The target was a phage protein.

Target sequence: MSKRTDNFIYFCKYYFSDYLPSLGIEVLNHNETSHGTMEGVKTYYIANILYEGQELTITIDLEEFNNATSMHNMLEIVNKHTYNCMFMYDMDTHSTKDIDDFFKLMYF

Starting minibinder: LSPEVLRYRDRVLALSRDPNMSIREAHERMQRIYDDLVRRFAGDDSPAFRRFVFRLREFIRLVKILAIAFD

This is the structural model for those sequences.
Amino acid sequence: MSKRTDNFIYFCKYYFSDYLPSLGIEVLNHNETSHGTMEGVKTYYIANILYEGQELTITIDLEEFNNATSMHNMLEIVNKHTYNCMFMYDMDTHSTKDIDDFFKLMYF
Amino acid sequence: LSPEVLRYRDRVLALSRDPNMSIREAHERMQRIYDDLVRRFAGDDSPAFRRFVFRLREFIRLVKILAIAFD
Repeated sequence: MSKRTDNFIYFCKYYFSDYLPSLGIEVLNHNETSHGTMEGVKTYYIANILYEGQELTITIDLEEFNNATSMHNMLEIVNKHTYNCMFMYDMDTHSTKDIDDFFKLMYF
Repeated sequence: LSPEVLRYRDRVLALSRDPNMSIREAHERMQRIYDDLVRRFAGDDSPAFRRFVFRLREFIRLVKILAIAFD
């Protein structure tokens, strides 16, 4: 596991342990995980959050951070995956207005 | 919240999008913007203002962690 991957794990750990809860989003658990493929070990960051009484799973492929070239891109990796998870749930339950207010907050 | 206060958020977000600035430098400038906001509006005790200040601080802390992760 590279130093760059360790740094991304550190960033994700803070995001899910401190940042999202500070916005009022309950995070039930989170951790990195890895599995082997024909092309090598792939590492993901996984978090389970509680949203509208449901446990939703956020999965981030840490390879996305290797391709990021700016602060904005790196922030968007974590925020976009969180947003998409909640947006898809709201589409299924017809609750889209609340998620727009939430993502004004996340993008500030 | 007044437009003047909301401008502080806009300035912080603009720094986060600057392609020519290092994450460390962006964070340092964000911290100065935050310190100025707290100083200039020290008399504002409204719940809305306290929430705004708290959330701005938390975003800037996230940027600090990102700077550490990529330096």

All structures and binding outcomes here were predicted, and none was tested experimentally.

With R55V and L62Y in binder helix 3, the predicted result was a large loss of binding. In the starting design, Leu62 sat among target Phe11, Tyr14, Tyr15, Tyr19 and Leu75, while Arg55 lay against target Leu105. The mutant could not be placed reliably on the target. A larger, hydroxyl-bearing ring may not have fitted that aromatic pocket, though R55V could also have contributed. The starting design remained the template, the best design so far and the basis for the next mutant.

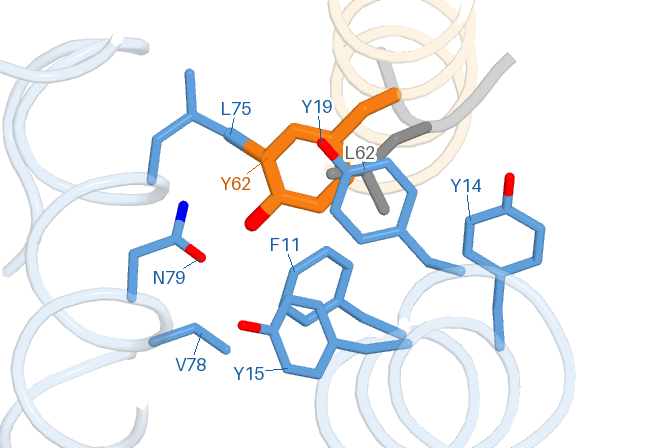
L62Y, with the old side chain gray, the new one orange, and target residues including Phe11, Tyr14, Tyr15, Tyr19 and Leu75 blue. Only one of the repeated predictions is pictured each time, with dashes for its possible hydrogen bonds; the description keeps to bonds found in a majority of the models.

With E58L and I65P in helix 3, the binder was expected to bind worse than the template. Leu58 traded packing against target Tyr19 and Ser22 for Leu23 and a backbone hydrogen bond to Tyr19. Pro65 kept target Phe11 and Tyr14 but lost Tyr10, and binder Leu56 and Phe59 left target Phe108. Proline may have distorted the helix, although its effect was not isolated.

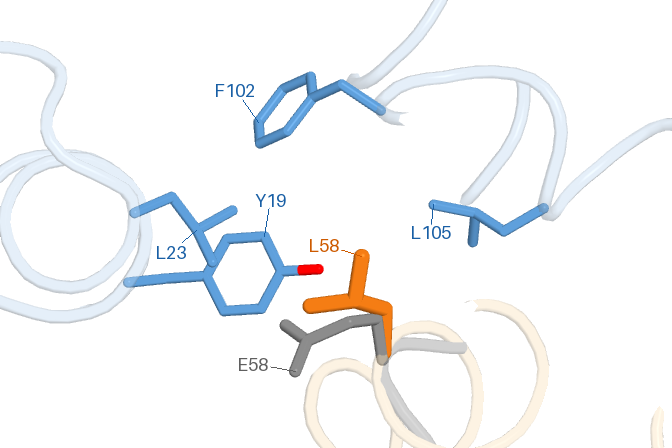
E58L near target Tyr19, Leu23, Phe102 and Leu105, with the old binder laid onto the new pose.

Following R17N in helix 1 and R61A in helix 3, the modelled complex was less stable. Arg17 had rested against target His72, and Asn17 hydrogen-bonded to it instead. Position 61 only grazed target Tyr14 before and after, while binder Glu58 lost target Tyr19. The new bond may not have repaid the lost packing.

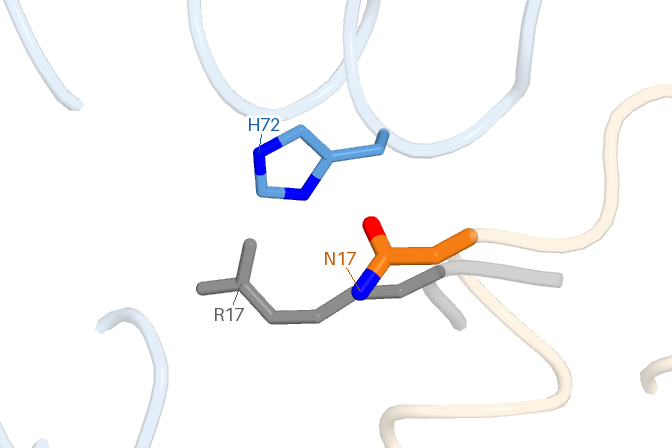
R17N beside target His72.

Predicted binding by the mutant carrying R17F and I23H trailed far behind that of the template. Arg17 had contacted target His72, and Ile23 in helix 2 had contacted target Met71. No dependable complex emerged, so the cause stayed uncertain, but a polar histidine may have been a poor partner for methionine.

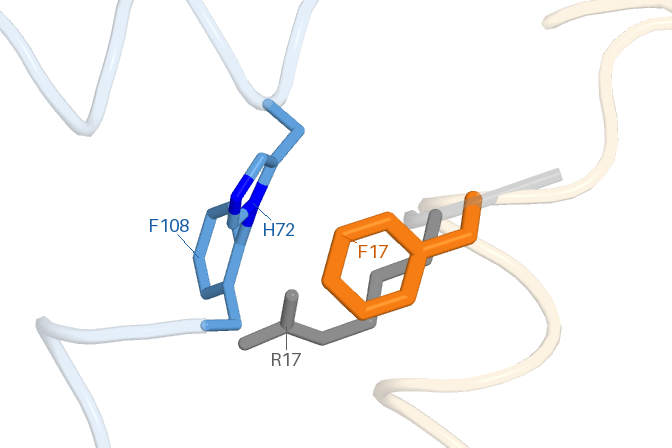
R17F with target His72 and Phe108.

The binder was modified through E58I and L66I in helix 3, and its computed affinity fell. Ile58 kept target Tyr19 and Ser22 and added Tyr14. Ile66 met the same target residues as leucine had: Phe11, Met71, Met74 and Leu75. Binder Leu62, however, lost target Tyr15. Isoleucine branches close to the backbone, so either substitution may have suited the helix less well.

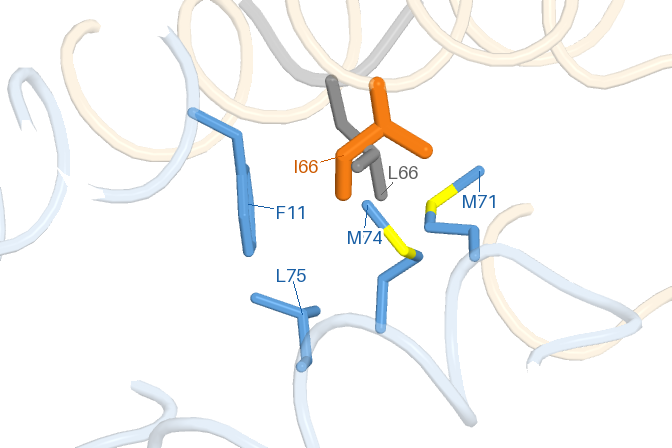
L66I among target Phe11, Met71, Met74 and Leu75.

I23L in helix 2 and F59Y in helix 3 greatly weakened predicted binding. Binder Leu23 still touched target Met71, and Tyr59 retained target Leu75 and Phe108, so the contacts did not explain the drop. Burying a hydroxyl between nonpolar side chains was one possible cost.

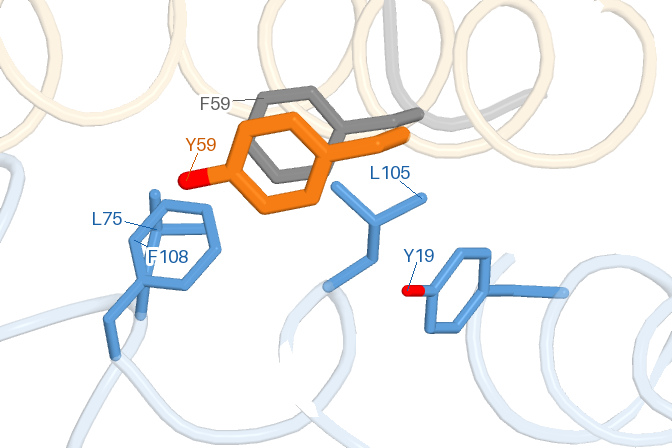
F59Y with target Tyr19, Leu75, Leu105 and Phe108.

When the binder took on S16E and R17H in helix 1, the predicted result was an improvement in binding. Ser16 had only brushed target Met71, His72 and Leu75. The longer Glu16 hydrogen-bonded to His72 and packed against both it and Leu75, while His17 preserved the contact with His72. Glutamate's reach and ability to accept a hydrogen bond offered a likely explanation, though neither substitution was tested alone. This mutant became the template.

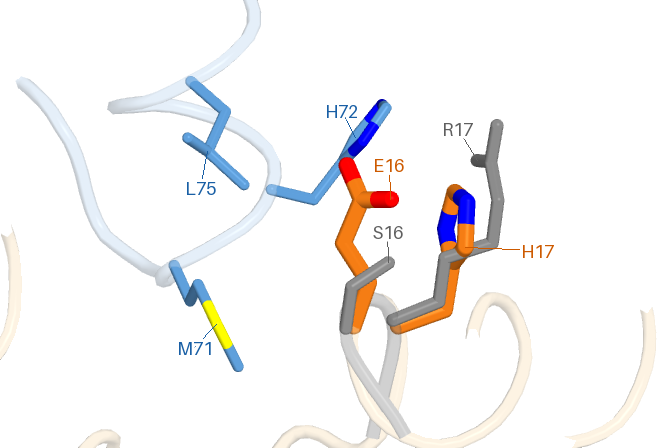
S16E and R17H beside target Met71, His72 and Leu75.

With I65H in helix 3, the binder was expected to bind better than the new template. Ile65 had touched target Tyr10, Phe11 and Tyr14, whereas His65 kept only the tyrosines. Binder Ile68 now reached target Tyr10, and Phe70 gained target Asn7 and Phe11. A compact polar ring may have suited the tyrosines and let the helix end settle closer. I65H was carried forward.

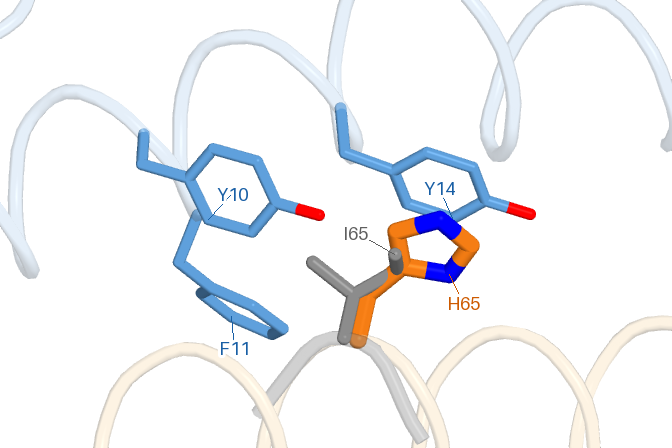
I65H with target Tyr10, Phe11 and Tyr14.

Following E58N in helix 3, the modelled complex was about equally stable. Asn58 kept target Ser22 but lost Tyr19. Binder Phe54 left target Ser22, while Arg55 gained target Phe108. The negative charge at position 58 therefore seemed dispensable. The template was unchanged.

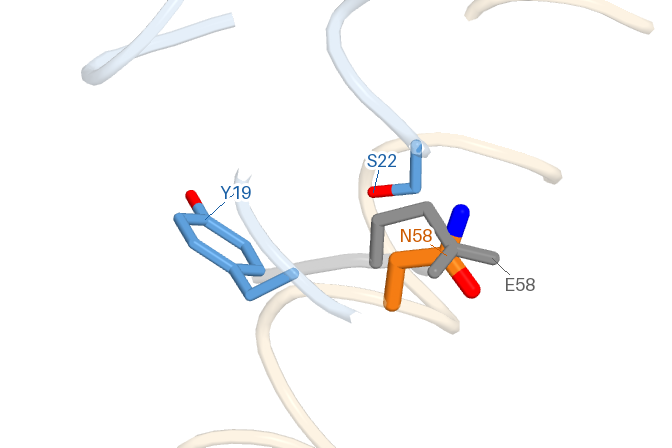
E58N beside target Tyr19 and Ser22.

Predicted binding by the mutant with L13Q in helix 1 and L66R in helix 3 fell far short of the template's. Leu13 had leaned on target Phe108, and Leu66 had filled the hydrophobic patch around target Met74. The mutant gave no trustworthy bound structure. Burying arginine's charge there was probably costly, though the polar Gln13 may have added to the loss.

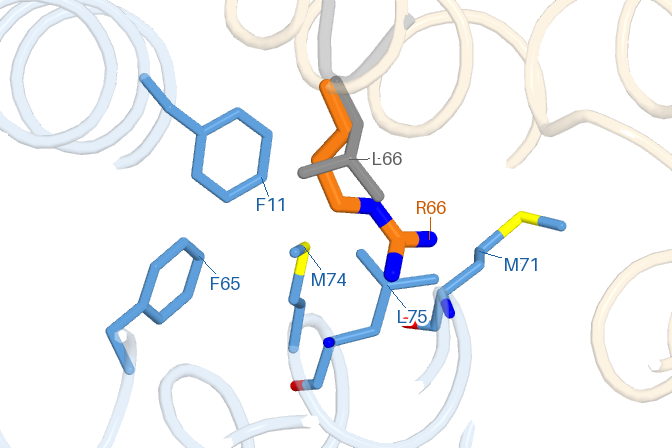
L66R laid onto the earlier design's pose, among target Phe11, Phe65, Met71, Met74 and Leu75.

The binder was altered through E16Q in helix 1 and A26P in helix 2, and its computed affinity dropped. Gln16 still lay against target His72 and Leu75, but its hydrogen bond to His72 now ran between backbones. Binder His17 lost the hydrogen bond it made to His72 in the template, and Phe70 lost target Phe11 and Phe65. Pro26 touched target Met71 as alanine had. Weaker polar pairing or a proline-strained helix could each have been responsible.

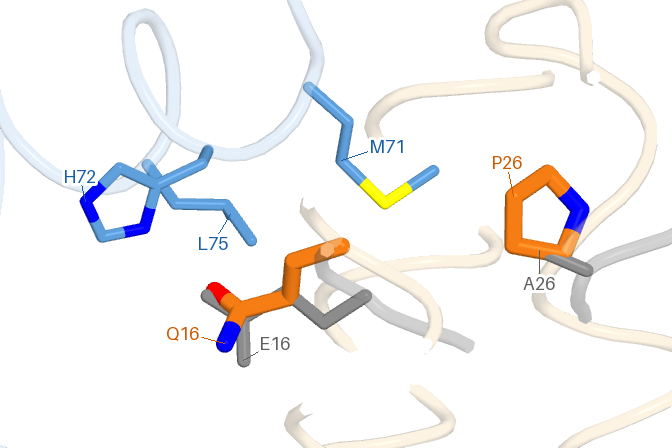
E16Q and A26P with target Met71, His72 and Leu75.

L66F in helix 3 weakened predicted binding. Phe66 kept all of leucine's partners and added target Phe65. Elsewhere, binder Ala26, Phe59 and Phe70 lost target Met71, Leu75 and Arg4, respectively. The larger ring apparently wedged neighbouring parts of the interface apart.

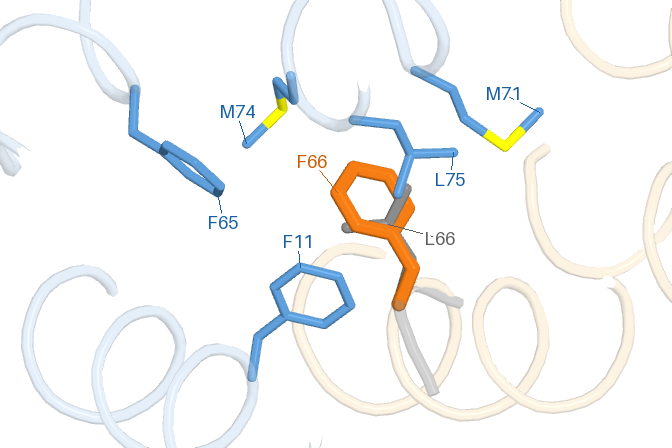
L66F among target Phe11, Phe65, Met71, Met74 and Leu75.

When the binder took on E16W in helix 1 and F70N in helix 3, the predicted result was a large loss of binding. Phe70 had spanned target Arg4, Asn7, Phe8, Phe11, Phe65 and Met74, whereas Asn70 reached only Met71. Trp16 stayed against target His72 and Leu75, with a backbone hydrogen bond to His72, but the binder shifted, separating its His17 from His72 and its Arg9 from target Phe108. Both the missing ring at 70 and the added bulk at 16 were plausible causes.

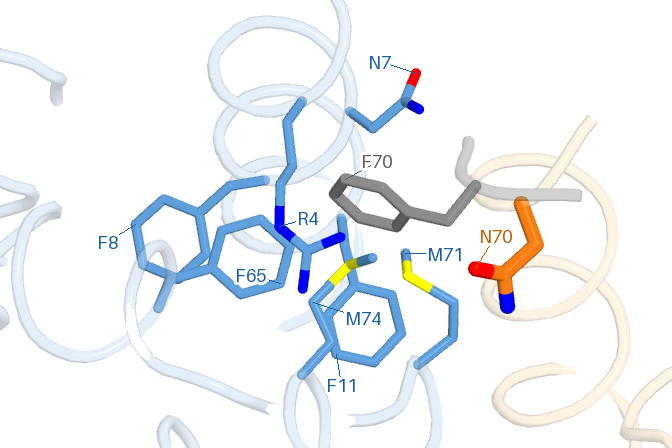
F70N with target Arg4, Asn7, Phe8, Phe11, Phe65, Met71 and Met74.

With F52Y in helix 3, the binder was expected to bind about as well as the template. Neither ring made lasting contact with the target, which probably explained the tolerance, although binder Arg55 lost target Leu105. The substitution was not kept.

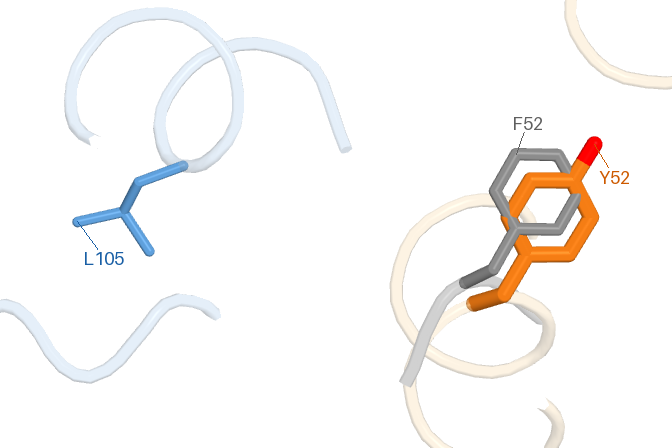
F52Y with target Leu105.

Following E58R in helix 3, the modelled complex was less stable. Arg58 retained target Tyr19 and Ser22, added Leu23, and hydrogen-bonded to the target backbone at Ser22 and Leu105. Yet binder Ala26, Phe54 and Leu62 lost target Met71, Ser22 and Tyr15, respectively. The long side chain seemed to gain its contacts at the expense of packing elsewhere.

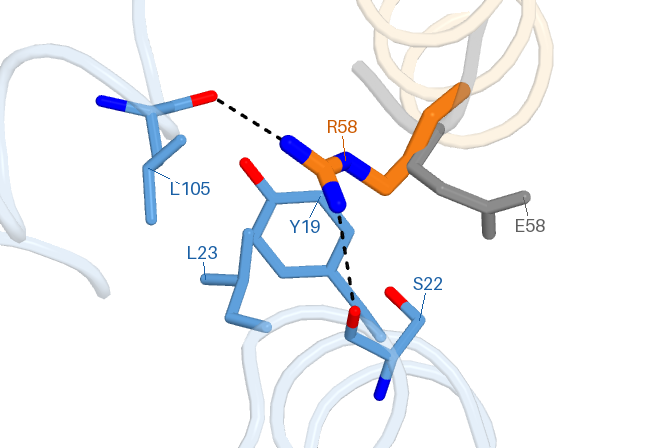
E58R near target Tyr19, Ser22, Leu23 and Leu105.

Predicted binding by the mutant with R9A in helix 1 and H65Y in helix 3 lagged far behind the template's. Ala9 still touched target Phe108, while Tyr65 kept target Tyr14 but lost Tyr10. Binder Leu66 and Phe70 lost target Met71 and Phe11, respectively, and a new salt bridge from binder Asp10 to target Lys104 evidently did not compensate. Tyrosine may have been too large at 65, but R9A could not be excluded.

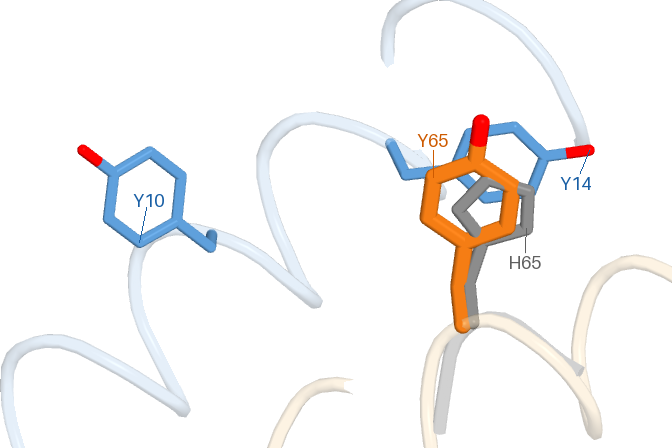
H65Y beside target Tyr10 and Tyr14.

The best design carried S16E, R17H and I65H, and was predicted to bind far better than the starting minibinder.

Final sequence: LSPEVLRYRDRVLALEHDPNMSIREAHERMQRIYDDLVRRFAGDDSPAFRRFVFRLREFIRLVKHLAIAFD

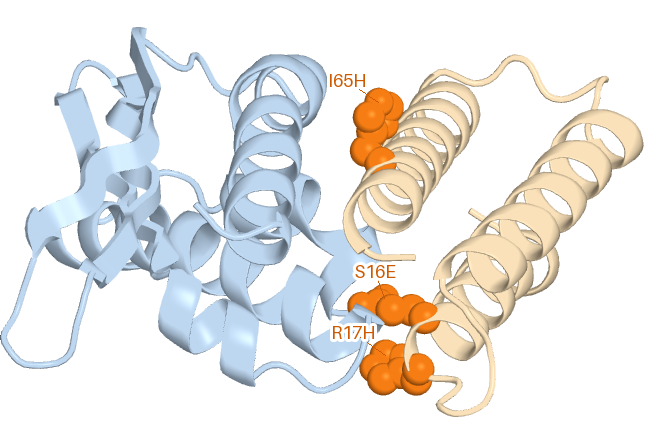
The whole final complex, with the target pale blue, the binder pale orange and the side chains that differ from the start as orange spheres.

The predictions favored a hydrophobic face on binder helix 3: Phe59 against target Leu75, Leu62 in the aromatic pocket, Leu66 against target Met71 and Met74, and Phe70 over target Phe8 and Phe11. Around it, binder Ile23 and Ala26 covered target Met71, and Arg9 and Leu13 covered target Phe108. Polar side chains were favored at two sites, the binder's Glu16 and His17 hydrogen-bonding to target His72, and its His65 against target Tyr10 and Tyr14. Asparagine at binder position 58 and tyrosine at 52 were tolerated without gain.

The predictions disfavored phenylalanine at binder position 66 and arginine at 58, both of which added local contacts while others were lost. Less certainly, because the substitutions came in pairs, they also disfavored helical prolines, tyrosine at 65, and polar or charged groups at positions 23, 59, 62, 66 and 70.